The target is a bacterial DUF4258 domain-containing protein.

Target sequence: MPKAAVNASIPPAAGANAARYVTIIYTKHALEMLAQRKLKKELADECAKNPDKILPAREDKKIYLKNFGKNYLKLIISEEEKQLVVVTLYWLAKKRSEK

Starting nanobody binder, numbered sequentially along its chain: QVQLVESGGGLVQAGGTLKLSCAASGSISSMNIVAWYRQAPGKQRELVASIAYNGYTIYADSVKGRFTISKDNAENTLYLRMNSLKPEDTAVYYCKAYDVSPYYTPRYWGQGTQVTVSS

This is the structural model for those sequences.
């Protein structure tokens, strides 16, 4: 399947905790960034559900990263009970020294 | 700064209805998420329902179909209508509001209102 068209129902439905009641909510700022940065919401949803890496960030937030080939997608997430709140997001270019 | 005050709790028989209110001192229309939580004796506080600034709602499985969260931006008030109440719904109910930003997430809690459902 093409990366941009991947249906999230297959990989997370294989039994990951990500298939549970985690709801993804976008702040007003994050929705503006989707439009401004020409980001498809489907890719942001996929990153939130199935990140490749989760790193700590300021103020108890997390960085969710997912490799979409040419670039990583980076989400700043506030983890609330049964909710993932996407605060902001942007493409992160891969450097030659990175995997 | 937002202050939250819950009201509408009380004693009700199983099968009954209550409507909780949460009055805010500041604008709740600017808050990204407003929610109701509850805590029964000896248990951890749990999410009951939440509503995002764009109207998207979430309910705990245990209350789906019985409880309805709503807000009135003009009155700066969050509501929880509770139908078909069960003894298991007995808890202190808390209102929560938060504004999520890249830099900080101030979280505001009310003092709670007691709901007691007798069998």

All structures and binding outcomes described here come from computational prediction, not from measurement.

## Variant 1: Tyr103 to Asp

Changing Tyr103 to Asp in the binder's CDR3 is predicted to impair binding. The tyrosine only grazes target Glu59 and Lys61, yet with aspartate the nanobody cannot be placed reliably on the target. Such light contacts do not explain the loss, and the starting design remains the parent.

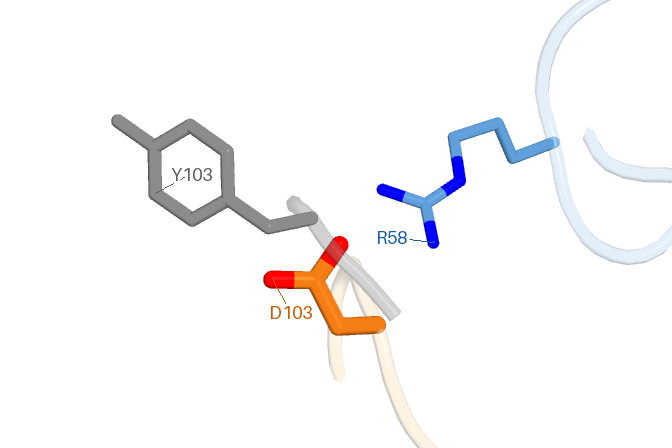
Tyr103 to Asp with target Arg58, showing the old side chain in gray, the new one in orange and the target in blue. The close-ups each come from a single predicted structure, whose polar contacts are dashed; only those that persist from model to model count as bonds in the text.

## Variant 2: Tyr103 to Arg

Tyr103 to Arg, which puts the opposite charge at the same position, is predicted to be damaging. The slight contact with target Glu59 and Lys61 again gives way to an uncertain binding mode. Since both charges fare badly in this parent, simple electrostatic repulsion is an unlikely explanation.

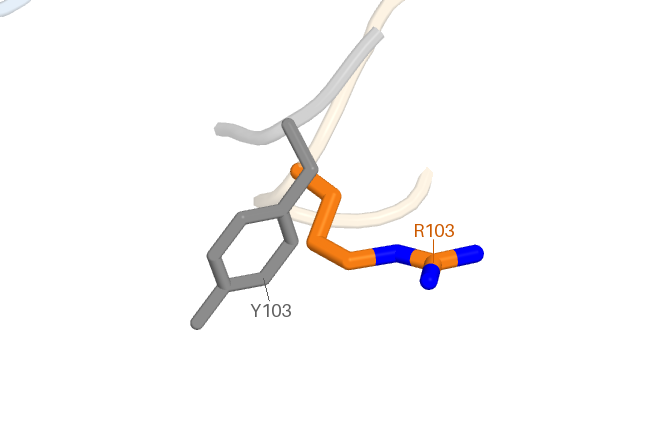
Tyr103 to Arg, with no target residue near enough to draw.

## Variant 3: Ile58 to Leu

In CDR2, Ile58 to Leu is predicted to be tolerated. Isoleucine rests against Thr23, Ile25 and Gln83 on the target's strands, while leucine keeps Thr23 and Gln83 but leaves Ile25. Binder Ile33 picks up Ile25 instead, and binder Tyr53 loses target Thr27. Either aliphatic shape seems able to cover this surface, and the parent keeps its isoleucine.

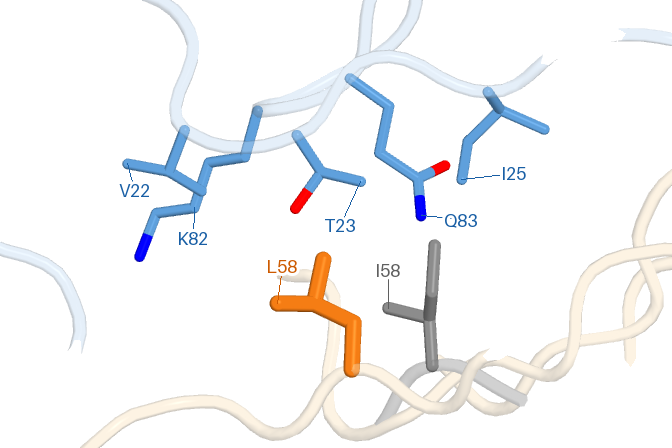
Ile58 to Leu among target Val22, Thr23, Ile25, Lys82 and Gln83.

## Variant 4: Pro102 to His

Binding is predicted to be impaired by Pro102 to His in CDR3. The proline lies against target Val87, whereas the histidine variant has no dependable placement. Proline offers a compact nonpolar ring and restrains the backbone, and a larger, more polar residue may sacrifice both features. The substitution is dropped.

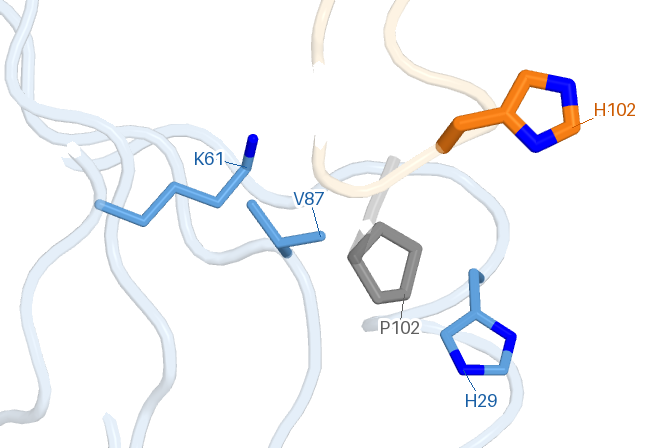
Pro102 to His, with the variant laid onto the parent's pose beside target His29, Lys61 and Val87.

## Variant 5: Pro106 to Arg

Pro106 to Arg, further along CDR3, is predicted to improve binding, and this variant becomes the parent. Neither residue makes lasting contact with the target, but the surrounding interface shifts. Hydrogen bonds appear from binder Tyr53 to the backbone of target Tyr26, from binder Tyr98 to target Ser78, and from the backbone of binder Tyr104 to target Lys61. Meanwhile, binder Asn32, Ile33 and Tyr53 lose their packing against target Thr27, Val85 and Leu31, respectively. The benefit appears indirect, perhaps because removing this proline lets the loop settle differently.

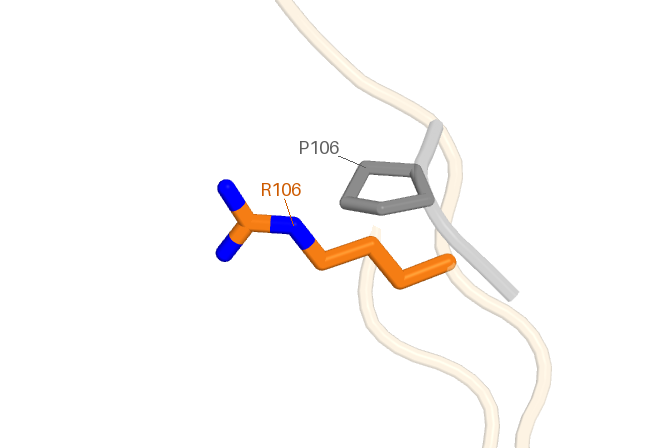
Pro106 to Arg, with no target residue within drawing range.

## Variant 6: Tyr98 to Gln

The CDR3 substitution Tyr98 to Gln is predicted to be damaging and is not kept. Tyrosine hydrogen-bonds to target Ser78 and packs against Glu80 and Val85. Glutamine stays against Glu80 and forms a hydrogen bond with it, but loses Ser78 and Val85. A new polar interaction apparently cannot make up for the nonpolar cover removed from the valine.

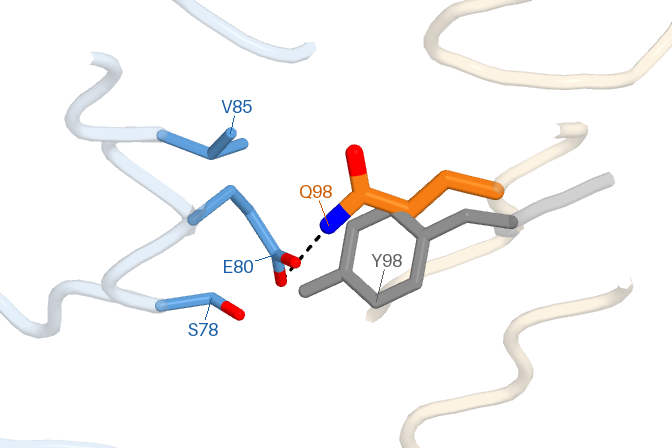
Tyr98 to Gln beside target Ser78, Glu80 and Val85.

## Variant 7: Ser50 to Gly

Ser50 to Gly in CDR2 is predicted to impair binding, so the serine stays. In this parent it only brushes target Gln83, and glycine makes no consistent contact. Binder Asn32 and Ile58 gain packing on target Thr27 and Thr23, respectively, but binder Tyr53 loses its hydrogen bond to the backbone of target Tyr26. The cost may come from this wider rearrangement more than from the missing hydroxyl.

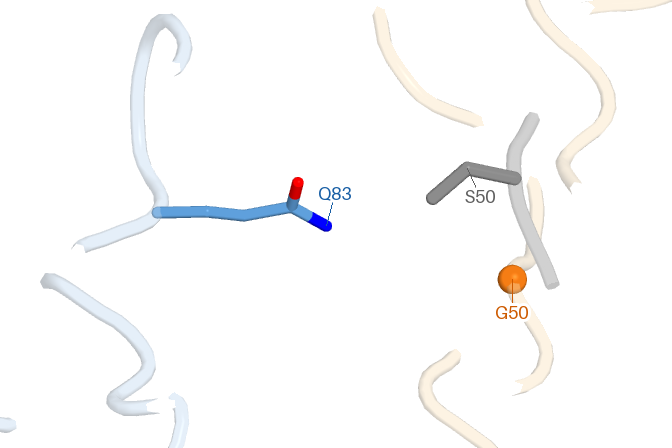
Ser50 to Gly next to target Gln83.

## Variant 8: Tyr56 to Pro

Replacing CDR2 Tyr56 with Pro is predicted to leave binding about the same. The tyrosine packs against target Asn7 and Thr23, while proline has no stable contact and nearby binder Ile58 takes up Thr23. The aromatic ring therefore looks dispensable, possibly because its neighbor compensates. The parent is unchanged.

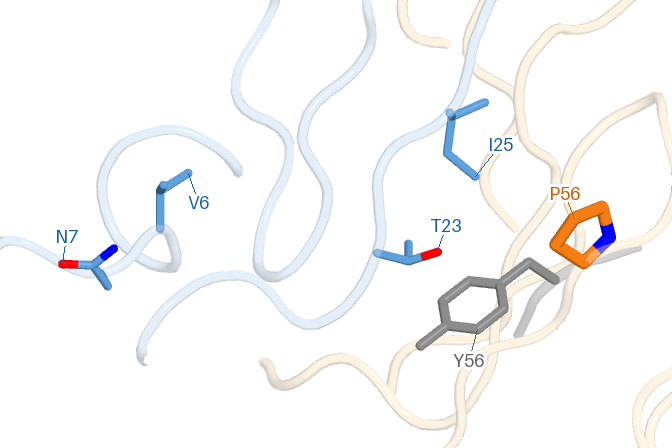
Tyr56 to Pro with target Val6, Asn7, Thr23 and Ile25.

## Variant 9: Tyr53 to Leu

Tyr53 to Leu, also in CDR2, is predicted to be tolerated, though it is not adopted. Tyrosine hydrogen-bonds to the backbone of target Tyr26 and lies along Tyr26, Thr27 and Lys28, where a strand leads into a helix. Leucine merely skims Lys28. The contacts do not explain why giving up so much costs so little.

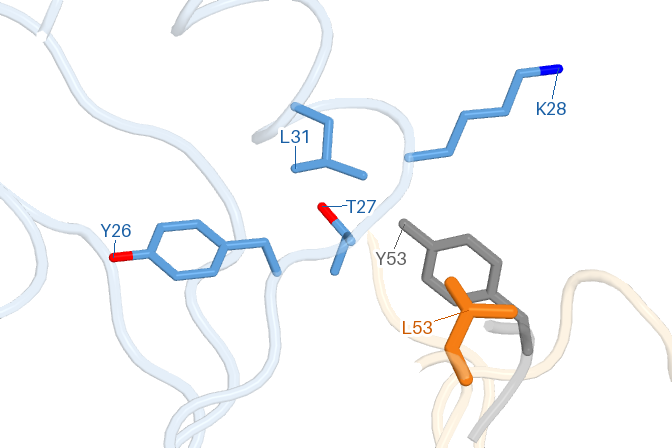
Tyr53 to Leu facing target Tyr26, Thr27, Lys28 and Leu31.

## Variant 10: Tyr98 to Trp, Pro102 to Arg and Thr105 to Gly

Together in CDR3, Tyr98 to Trp, Pro102 to Arg and Thr105 to Gly are predicted to be severely damaging. In the parent, Tyr98 engages target Ser78, Glu80 and Val85, and Pro102 sits against target His29, Val87 and Thr88. Thr105 hydrogen-bonds to target Lys61 and the backbone of Glu59. The variant has no reliable binding mode. Crowding at 98, a bulky charge at 102 and a lost hydroxyl at 105 are all plausible causes that cannot be separated here. None of these substitutions is kept.

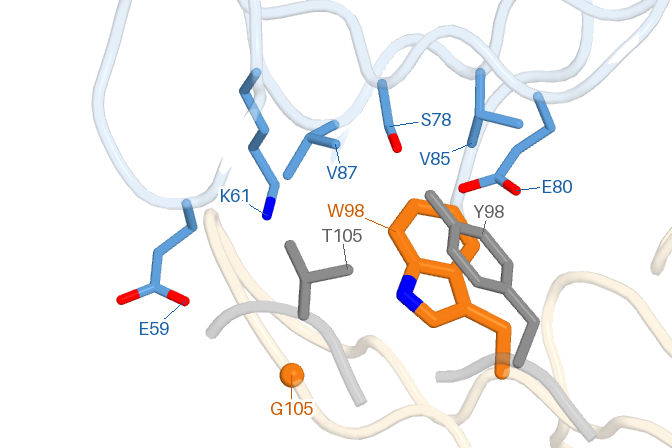
Tyr98 to Trp and Thr105 to Gly with target Glu59, Lys61, Ser78, Glu80, Val85 and Val87.

## Variant 11: Tyr53 to Trp

In CDR2, Tyr53 to Trp is predicted to be advantageous and gives the next parent. Tryptophan preserves the hydrogen bond to the backbone of target Tyr26 and the packing on Thr27 and Lys28, while trading packing on Tyr26 for Leu31 in the helix. Binder Ile58 also gains target Thr23. The indole probably helps by combining a hydrogen-bond donor with a broad nonpolar face. Given that leucine was tolerated, this site seems to reward a large ring without requiring one.

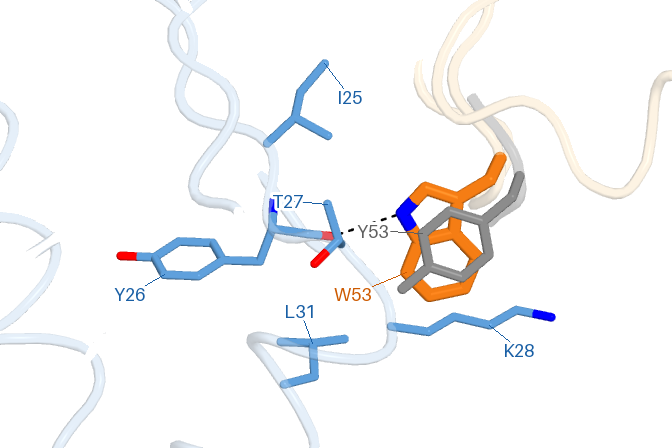
Tyr53 to Trp against target Ile25, Tyr26, Thr27, Lys28 and Leu31.

## Variant 12: Tyr98 to Leu

Binding is predicted to improve with Tyr98 to Leu in CDR3, and the substitution is carried forward. Leucine gives up the hydrogen bond to target Ser78 but still packs against Glu80 and Val85. Binder Arg107 now bonds to Ser78 instead, and binder Tyr56 gains packing on target Ile25. Set beside the glutamine result, this suggests that position 98 needs nonpolar bulk, and that a neighbor can supply the polar interaction.

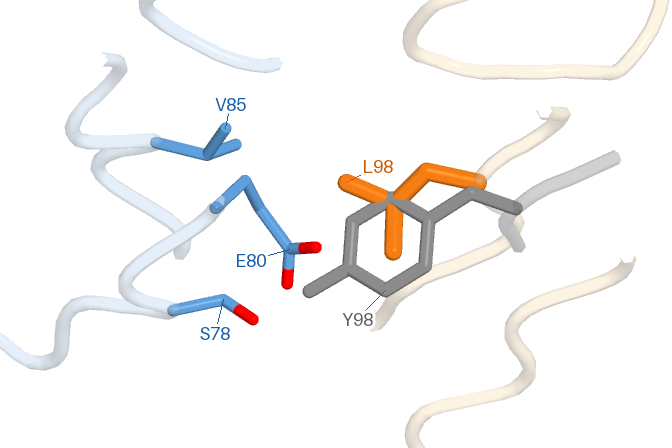
Tyr98 to Leu beside target Ser78, Glu80 and Val85.

## Variant 13: Tyr103 to Asp

Applied to the parent carrying Trp53, Leu98 and Arg106, Tyr103 to Asp is predicted to be tolerated. Both side chains make only glancing contact with target Glu59 and Lys61. The same substitution was damaging in the starting design, so its effect depends on the background, and an interface better anchored elsewhere may absorb it. Tyr103 is retained.

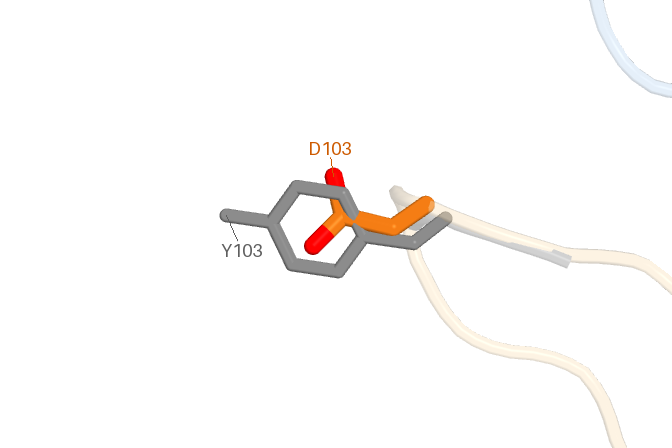
Tyr103 to Asp, with no target residue close enough to appear.

## Variant 14: Ser50 to Gly

In the current parent, Ser50 to Gly is predicted to have little effect on binding. Serine now hydrogen-bonds to target Gln83, and glycine removes that bond without replacing it. Unlike in variant 7, no contact is lost elsewhere, which fits the idea that the earlier penalty was indirect. With nothing gained, the serine stays.

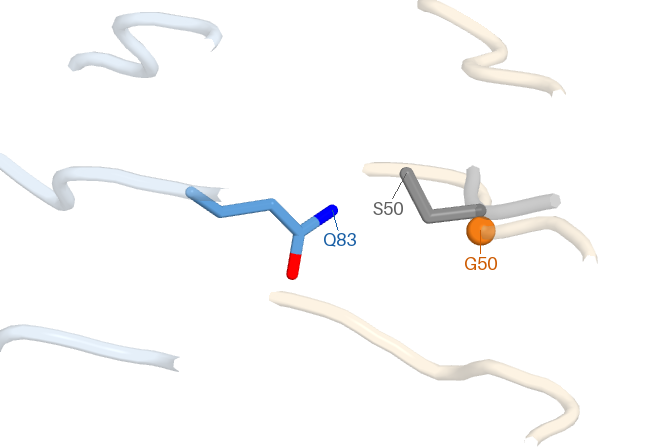
Ser50 to Gly next to target Gln83.

## Variant 15: Asn32 to Ser, Tyr56 to Val and Ser101 to Asn

Asn32 to Ser in CDR1, Tyr56 to Val in CDR2 and Ser101 to Asn in CDR3 are jointly predicted to be advantageous, and all three enter the parent. Residue 32 still grazes target Thr27, residue 56 still packs on target Ile25, and the backbone of residue 101 still hydrogen-bonds to target Lys61. Valine is a reasonable nonpolar partner for isoleucine, and a backbone bond can survive a side-chain swap. These unchanged contacts do not account for the gain, however, and no single substitution can be credited.

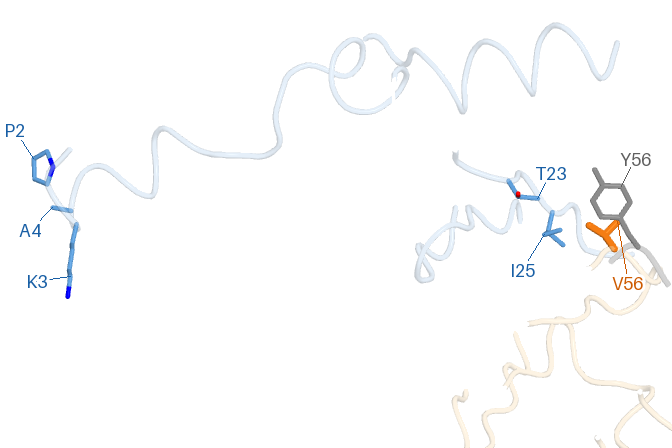
Tyr56 to Val with target Pro2, Lys3, Ala4, Thr23 and Ile25.

## Variant 16: Ile33 to Val

Shortening CDR1 Ile33 to Val is predicted to be tolerated. Isoleucine lightly touches target Ile25, Gln83 and Val85, and valine loses only the touch on Ile25. The missing carbon probably contributes little at such a loose contact. The parent keeps Ile33.

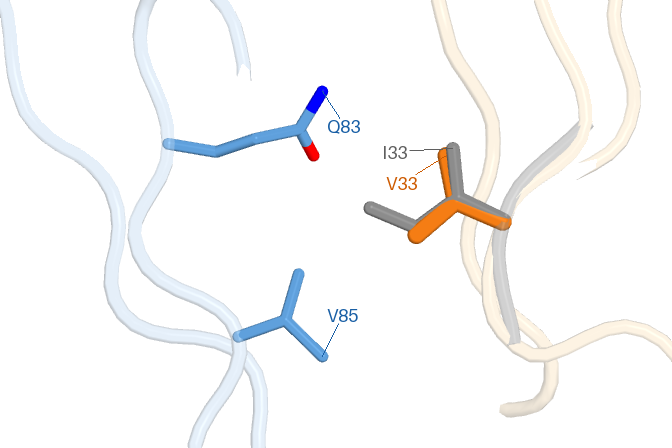
Ile33 to Val near target Gln83 and Val85, with the parent laid onto the variant's pose.

## Variant 17: Tyr103 to Trp

No appreciable change in binding is predicted for Tyr103 to Trp in CDR3. The larger ring remains at the fringe of target Glu59 and Lys61, just as tyrosine does. Extra aromatic surface seems to find nothing to pack against, and the substitution is not taken up.

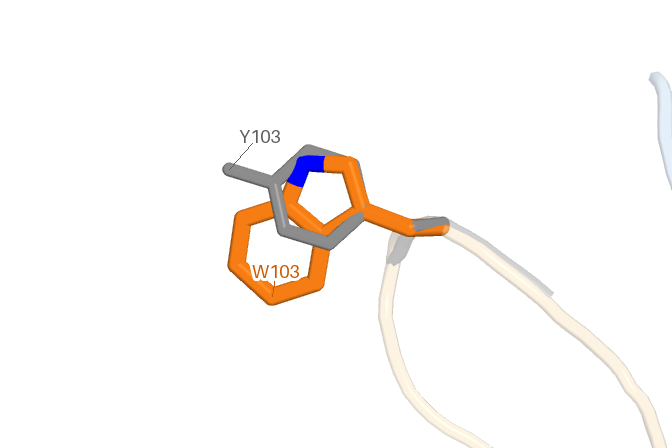
Tyr103 to Trp, with no target residue in drawing range.

## Variant 18: Lys96 to Phe

At the base of CDR3, Lys96 to Phe is predicted to be neutral for binding. The salt bridge to target Glu80 gives way to a faint contact, while binder Ile33 gains packing on target Gln83 and Val85, and binder Ile58 on target Lys82. This packing may offset the lost charge pair, and in the parent binder Arg107 also pairs with Glu80. Lys96 is retained.

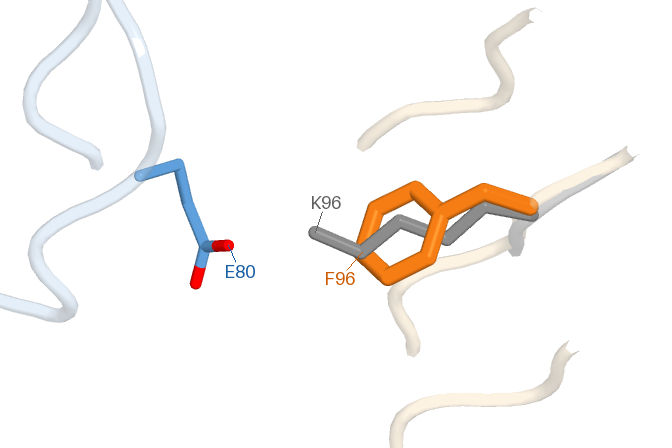
Lys96 to Phe beside target Glu80.

## The resulting design

The best design overall is variant 15, which carries Asn32 to Ser, Tyr53 to Trp, Tyr56 to Val, Tyr98 to Leu, Ser101 to Asn and Pro106 to Arg. It is predicted to bind far better than the starting nanobody, and its interface is modelled with confidence.

Final sequence: QVQLVESGGGLVQAGGTLKLSCAASGSISSMSIVAWYRQAPGKQRELVASIAWNGVTIYADSVKGRFTISKDNAENTLYLRMNSLKPEDTAVYYCKALDVNPYYTRRYWGQGTQVTVSS

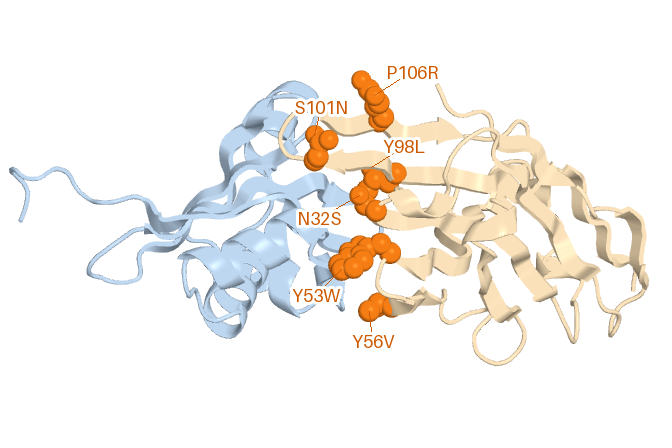
The whole final complex, with the target in pale blue, the binder in pale orange and side chains that differ from the start as orange spheres.

## What the target wants from a binder

The predictions favor nonpolar side chains over the target's strands, with polar partners around the edges. In CDR2, Trp53 is the best residue tried for reaching target Thr27, Lys28 and Leu31 while bonding to the backbone of Tyr26. Modest nonpolar residues suffice nearby, with binder Ala52 and Val56 on target Ile25, and Ile or Leu at 58 on target Thr23 and Gln83. In CDR3, the predictions favor leucine at 98, beside target Glu80, and keeping Pro102, which joins binder Val100 in covering target Val87.

The polar contacts center on the target's Glu59 to Lys61 and Ser78 to Gln83 stretches. Binder Thr105 hydrogen-bonds to target Glu59 and Lys61, and the backbones of binder Asn101 and Tyr104 also engage Lys61. Binder Arg107 forms salt bridges with target Asp60 and Glu80 and a hydrogen bond with Ser78, while framework Tyr37 and Leu47 meet target Glu81. None of these residues is tested in isolation, so the case for keeping their hydroxyl, charge and backbone geometry rests on the modelled structure. Arginine is favored over proline at binder position 106 despite making no steady contact, whereas the bonds from binder Lys96 to target Glu80 and from binder Ser50 to target Gln83 appear dispensable in the later parents.

The predictions argue against glutamine at binder position 98, histidine at 102, and the combination of Trp98, Arg102 and Gly105. A charge at 103 or glycine at 50 brings no predicted benefit and can be damaging, so either needs checking in the particular parent that receives it.